Biochemist: The starting design is a nanobody against a DUF6950 domain-containing protein from unclassified Caudoviricetes.

Target: MNYINILEKYNFQELEYGKNDCNIQFLECFEPNIYKEILGRYKTELGGARKAKQLCGYMSIKELVLDNPNIYKPIDVNFVRYGDFFVNNHHIAICLGDKTFAYVDGHFRVVDTKIFTDDVKFKPYRKDI

Nanobody: QVQLVESGGGSVQAGGSLRLSCAASGYTDKIYIMGWFRQAPGKEREGVAALNVRDGSTYYADSVKGRFTVSLDNAKNTVYLQMNSLKPEDTALYYCAAGPLPTRAVLSRVLYYYWGQGTQVTVSA

Computed backbone of the complex, before any changes:
Amino acid sequence: MNYINILEKYNFQELEYGKNDCNIQFLECFEPNIYKEILGRYKTELGGARKAKQLCGYMSIKELVLDNPNIYKPIDVNFVRYGDFFVNNHHIAICLGDKTFAYVDGHFRVVDTKIFTDDVKFKPYRKDI
Amino acid sequence: QVQLVESGGGSVQAGGSLRLSCAASGYTDKIYIMGWFRQAPGKEREGVAALNVRDGSTYYADSVKGRFTVSLDNAKNTVYLQMNSLKPEDTALYYCAAGPLPTRAVLSRVLYYYWGQGTQVTVSA
């Protein structure tokens, strides 16, 4: 999967719930069937949680990831690689290798992956299909 | 890479029965849920019945409870849908689906990664 190609349209863009937020970015990369049904269907964080609950039974990506350890595996921070992702209580960041795509200072952009591997609040996962 | 092939569709009169089969092949180790969906002309594809292939739990849409039974033959990687007391409103193209996300909203089509091509069921009055 070429996550860089998927994420290019979000680069340097501001947050827009339902169109360009970390949940939409995650869903396009990792759960495209959910993405297709939820894109553009909410305009607030709460509206997104309600729509996601209605559509697939989960209110957040974190809930989806933690409830499905059969395909979303925790990863040791020392072995994080391209296509892994970091989750905390509020945000998701997608690892592109030495750089990670994340919401930083009001925009979605690439930053040094070390920022996330050094932050104990961000837990790394891998989709193991 | 999972392939799903449905069979057993056909035409019956109201009150009749049909049994659908769905054979799964390929890399099935990550399949935790298998289900049946149906789509009537002009309508959205809807969940009918599903089975968690790891613990045997079954799930049914309210419209088919008591009439349809989903079951699994592990030795053949085959899921069945026994459809009894069929009604004209059961007329639809029936799809088998499979995926790795077994735990919530198991009748929601967005949780299924793999789909068959469908088998037609027609129930005449």

How does it sit?

Structural biologist: Structures and outcomes here are all predictions, untested by experiment. Numbering is sequential, not by antibody convention. The CDR3 loop dominates: its V110 rests against target N33, I34, E37 and L55, its P100 and L101 against target I71, and its Y113 against target E31 and K127. Salt bridges join binder R104 to target E63 and D67, binder R109 to target E37, and K30 in CDR1 to target D128.

Biochemist: With that as the baseline, suppose S108M and L111V enter CDR3. What happens to binding?

Structural biologist: It is predicted to weaken sharply. Binder S108 hydrogen-bonds to the backbone of target L55, and binder L111 touches target C56. The mutations remove a hydroxyl and shorten a side chain, but the variant has no reliable placement to explain the loss.

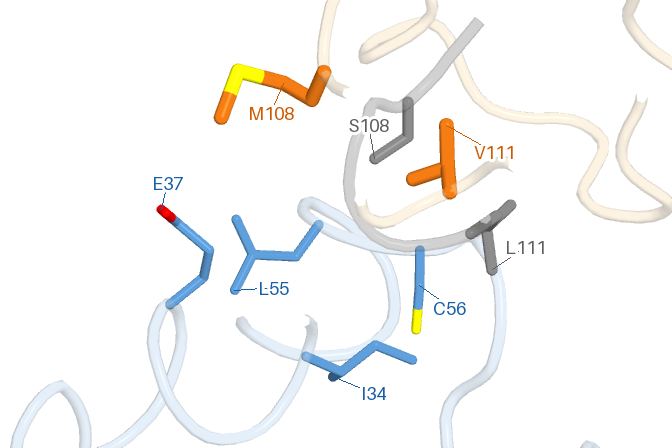
L111V and S108M, with old side chains gray, new ones orange, and target I34, E37, L55 and C56 blue. Each close-up shows one of several predicted models, with close polar atoms joined by dashes; the discussion ignores those that don't recur across predictions.

Biochemist: Imagine the baseline with L101R, V110L and Y114D. How does affinity compare?

Structural biologist: Predicted affinity is far lower, and the binding mode uncertain. Charges replace binder L101, beside target N68 and I71, and binder Y114, which grazes target I129. Those largely nonpolar surroundings may disfavor charge, though no mutation is isolated.

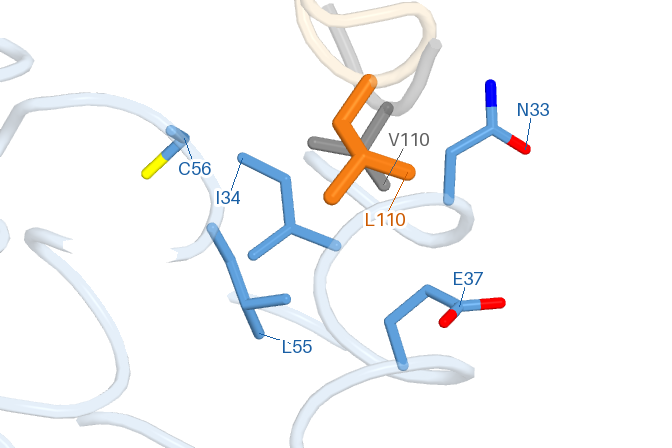
V110L beside target N33, I34, E37 and L55.

Biochemist: Is P100N with L111R harmful or helpful?

Structural biologist: Harmful, as modelled. Binder P100 lies against target I71, with a backbone hydrogen bond to target N70. Losing proline's rigidity or bringing charge near target C56 could hurt, but the new contacts are unresolved.

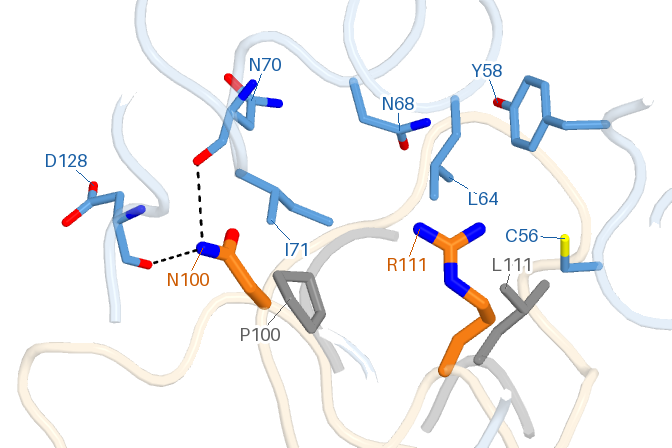
P100N and L111R with target C56, N70 and I71.

Biochemist: Your verdict on Y32D, V53T and V110L: help, hindrance or neither?

Structural biologist: Neither, by prediction. In CDR1, D32 only brushes target N70, where tyrosine packs. Position 53 in CDR2 makes no lasting contact either way. Binder L110 keeps target N33, I34 and L55 but loses E37.

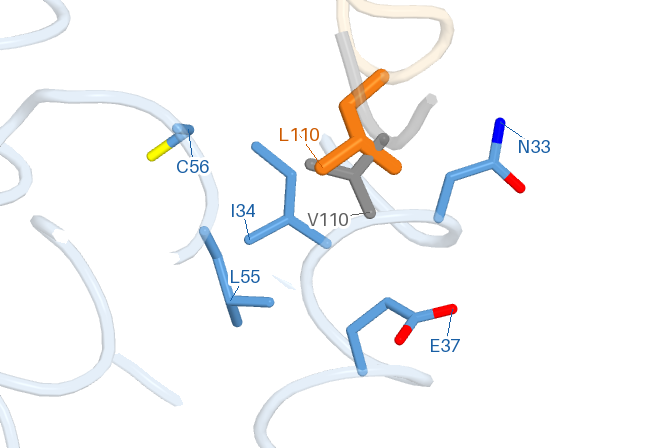
V110L among target N33, I34, E37 and L55.

Biochemist: Suppose only Y32D and V110L go in?

Structural biologist: Again, little change is expected, so V53T looks neutral. In both variants, binder L101 leaves target N68 and I71, while binder T103 gains a hydrogen bond to the backbone of target D67, perhaps compensating. The start remains the baseline.

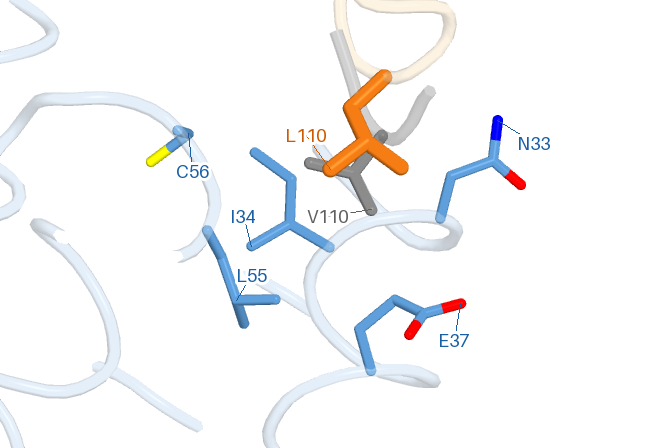
V110L near target I34, L55 and C56.

Biochemist: Imagine Y32K with P100R. Higher affinity or lower?

Structural biologist: Much lower in the prediction, with no dependable pose. The original rings lie against target N70 and I71 respectively, and long, flexible cations may be poor substitutes.

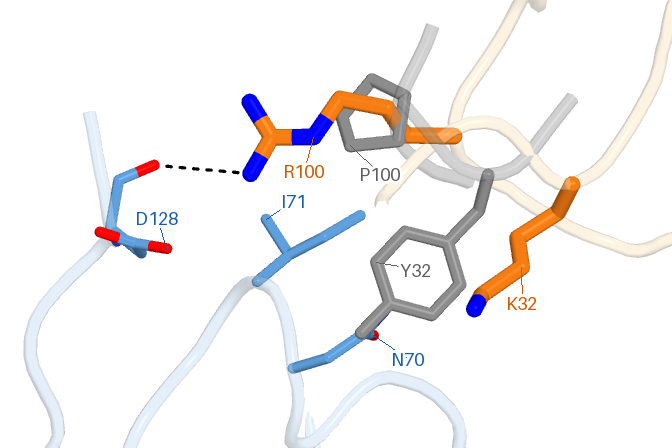
P100R and Y32K with target N70, I71 and D128.

Biochemist: Are R104F and V110R helpful or harmful?

Structural biologist: Predicted to be very harmful. Phenylalanine cannot keep arginine's salt bridges to target E63 and D67, and a bulky charge replaces the valine against target I34 and L55. Either could matter, but the variant's placement is uncertain.

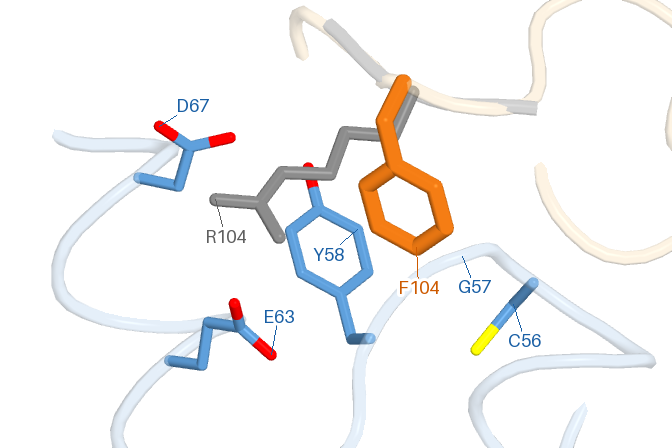
R104F overlaid on the baseline pose, with target Y58, E63 and D67.

Biochemist: What is your verdict on V53T with P102I?

Structural biologist: A predicted help, and this variant becomes the baseline. Binder P102 only skims target N68, whereas the isoleucine's backbone hydrogen-bonds to target Y58 and N68. Replacing proline frees a backbone NH and relaxes the loop's geometry. That is the likelier cause, since V53T makes no stable contact and looks neutral earlier.

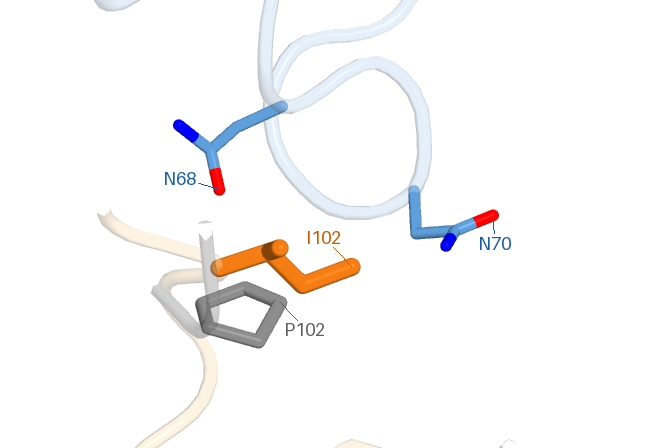
P102I beside target N68 and N70.

Biochemist: Suppose I102V and Y112D are added. What happens?

Structural biologist: Binding is expected to weaken greatly, with no trustworthy pose. Both binder positions hydrogen-bond through their backbones, 102 to target Y58 and N68 and 112 to target N33, so those contacts don't explain the side-chain preference.

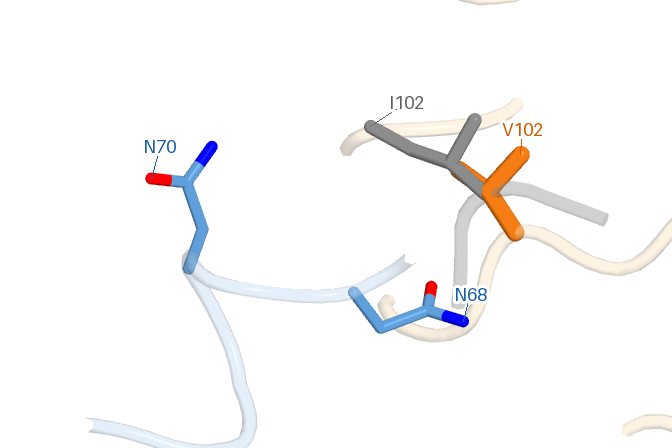
I102V beside target N68 and N70.

Biochemist: Imagine L101N, A105I and Y113L instead. How does affinity compare?

Structural biologist: Far lower, as computed, and the arrangement is unclear. Asparagine makes binder position 101 polar, isoleucine may crowd target C56, and leucine cannot reproduce tyrosine's hydrogen bonds to target E31 and K127. Their effects can't be separated.

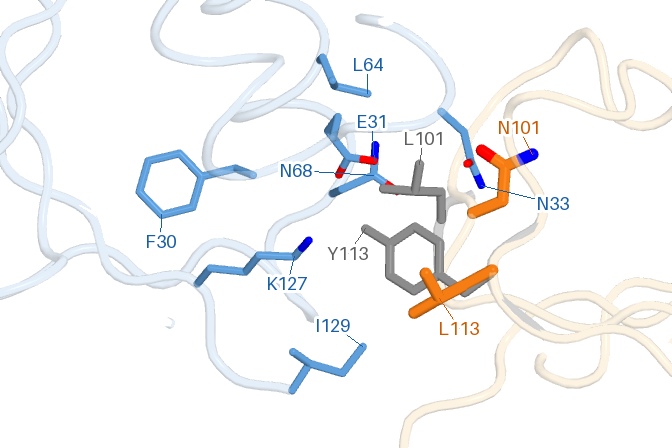
Y113L and L101N overlaid on the baseline pose, with target E31, N68 and K127.

Biochemist: Is R104I with Y112M harmful or helpful?

Structural biologist: Strongly harmful in the model, which settles on no convincing complex. Losing the salt bridges to target E63 and D67 is a plausible reason, although losing the ring of binder Y112 may also count.

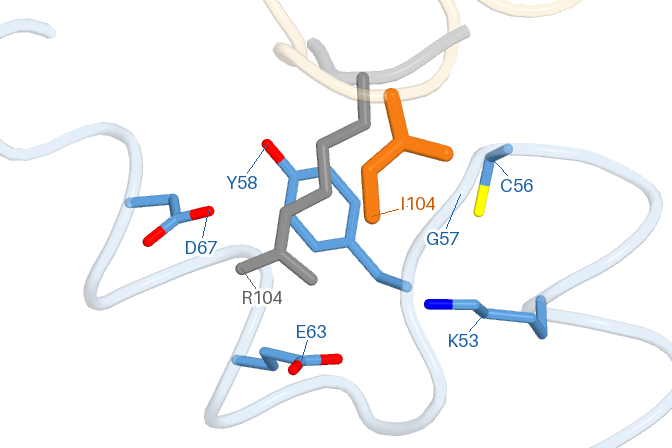
R104I overlaid on the baseline pose, with target Y58, E63 and D67.

Biochemist: And L101M, R109H and L111V: help, hindrance or neither?

Structural biologist: A help to predicted binding, and all three join the baseline. Binder M101 reaches target L64 and I71 as well as N68, so its flexible chain may fit that hydrophobic patch better. Binder H109 gives up the salt bridge to target E37, and binder V111 keeps target C56 but loses I34. No single mutation can take the credit.

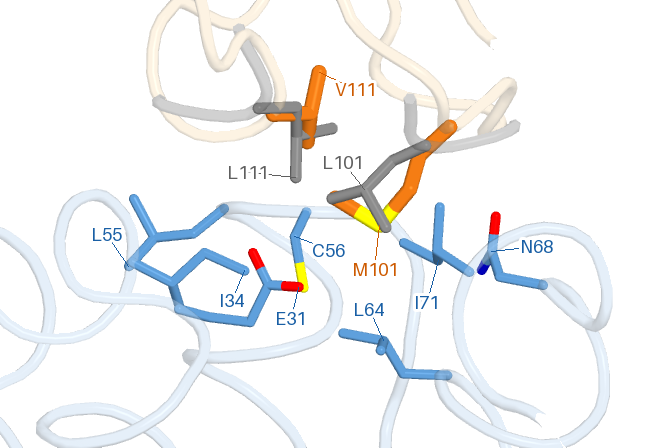
L101M and L111V with target C56, L64, N68 and I71.

Biochemist: Suppose M101Y and H109R follow?

Structural biologist: Binding is predicted to weaken. The salt bridge to target E37 returns, but binder Y101 leaves target L64 and N68 for E31 and I34, hydrogen-bonding to E31. The new polar contacts apparently don't repay the lost methionine packing.

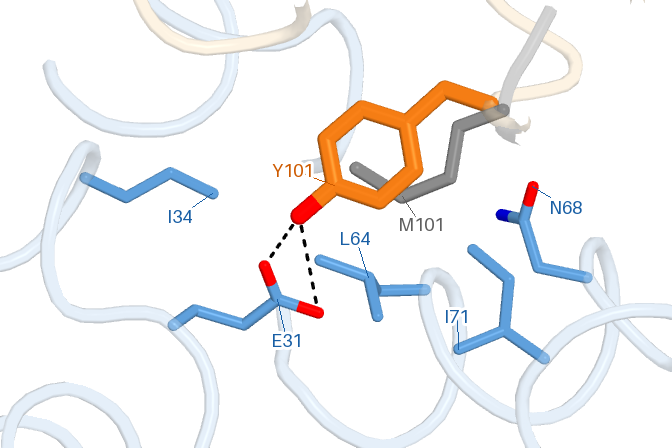
M101Y with target E31, I34, L64 and I71.

Biochemist: Imagine the baseline with K30S, Y32N and M101L. Where does affinity go?

Structural biologist: Steeply down, by prediction. Binder S30 loses lysine's salt bridge and hydrogen bond to target D128, binder N32 hardly reaches target N70, and binder L101 loses target L64 and merely grazes N68 and I71. The combined loosening may be responsible.

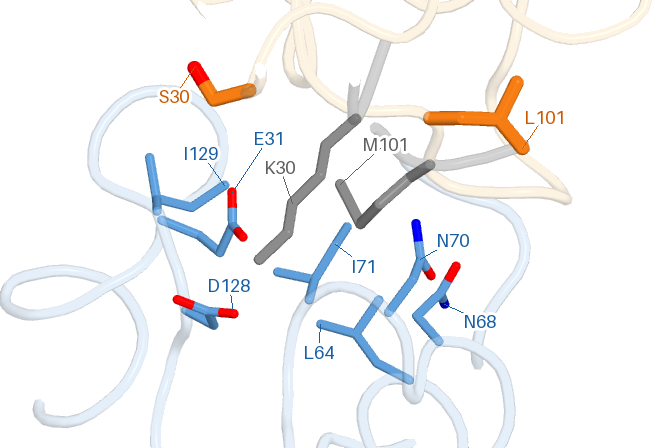
M101L and K30S with target L64, I71 and D128.

Biochemist: Is G99T with S108M harmful or helpful?

Structural biologist: Very helpful, as modelled, and both are kept. Binder M108 packs against target L55, replacing serine's hydrogen bond with a nonpolar contact. Binder T99 makes no persistent contact but might stiffen CDR3. Binder I102 gains backbone hydrogen bonds to target Y58 and N68, while binder K30 loses target D128. S108M and L111V together fare badly in the starting design, so context seems to matter.

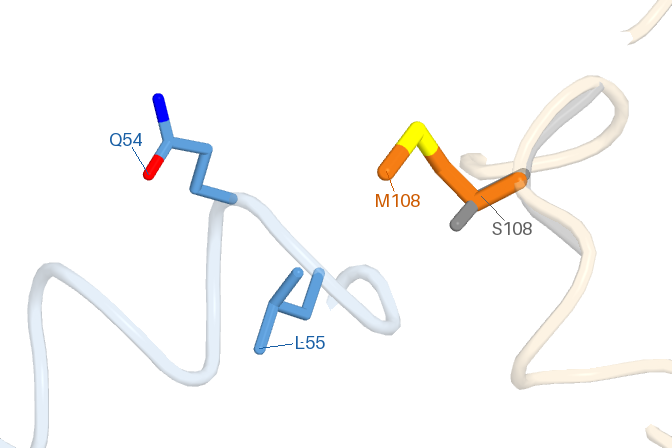
S108M beside target Q54 and L55.

Biochemist: Which design is best overall?

Structural biologist: That one, predicted to bind far better than the start, with a confidently modelled interface. It carries V53T, G99T, L101M, P102I, S108M, R109H and L111V.

Its sequence: QVQLVESGGGSVQAGGSLRLSCAASGYTDKIYIMGWFRQAPGKEREGVAALNTRDGSTYYADSVKGRFTVSLDNAKNTVYLQMNSLKPEDTALYYCAATPMITRAVLMHVVYYYWGQGTQVTVSA

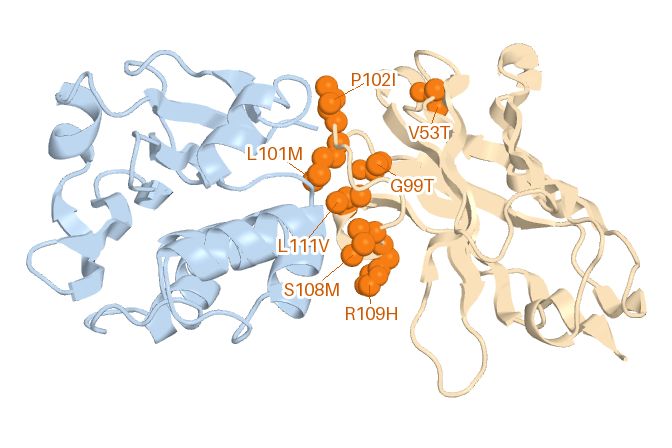
The final complex, with target pale blue, binder pale orange and side chains that differ from the start as orange spheres.

Biochemist: So what does this target want from a binder?

Structural biologist: The predictions favor a largely nonpolar CDR3 face: binder P100 on target I71, M101 on target L64, M108 on target L55, small A105 and V111 on target C56, and valine or leucine at 110 on target I34 and L55. Hydrogen bonds complete it, from the backbone of binder I102 to target Y58 and N68, from binder T103 to the backbone of target C56, from the backbone of binder Y112 to target N33, and from binder Y113 to target E31.

They disfavor variants that put charge at binder positions 100, 101 or 110 to 112, or that replace Y113. Binder R104 also looks worth keeping, although its salt bridges are not among the final contacts. Because the mutations come in groups, these preferences are inferences about combinations.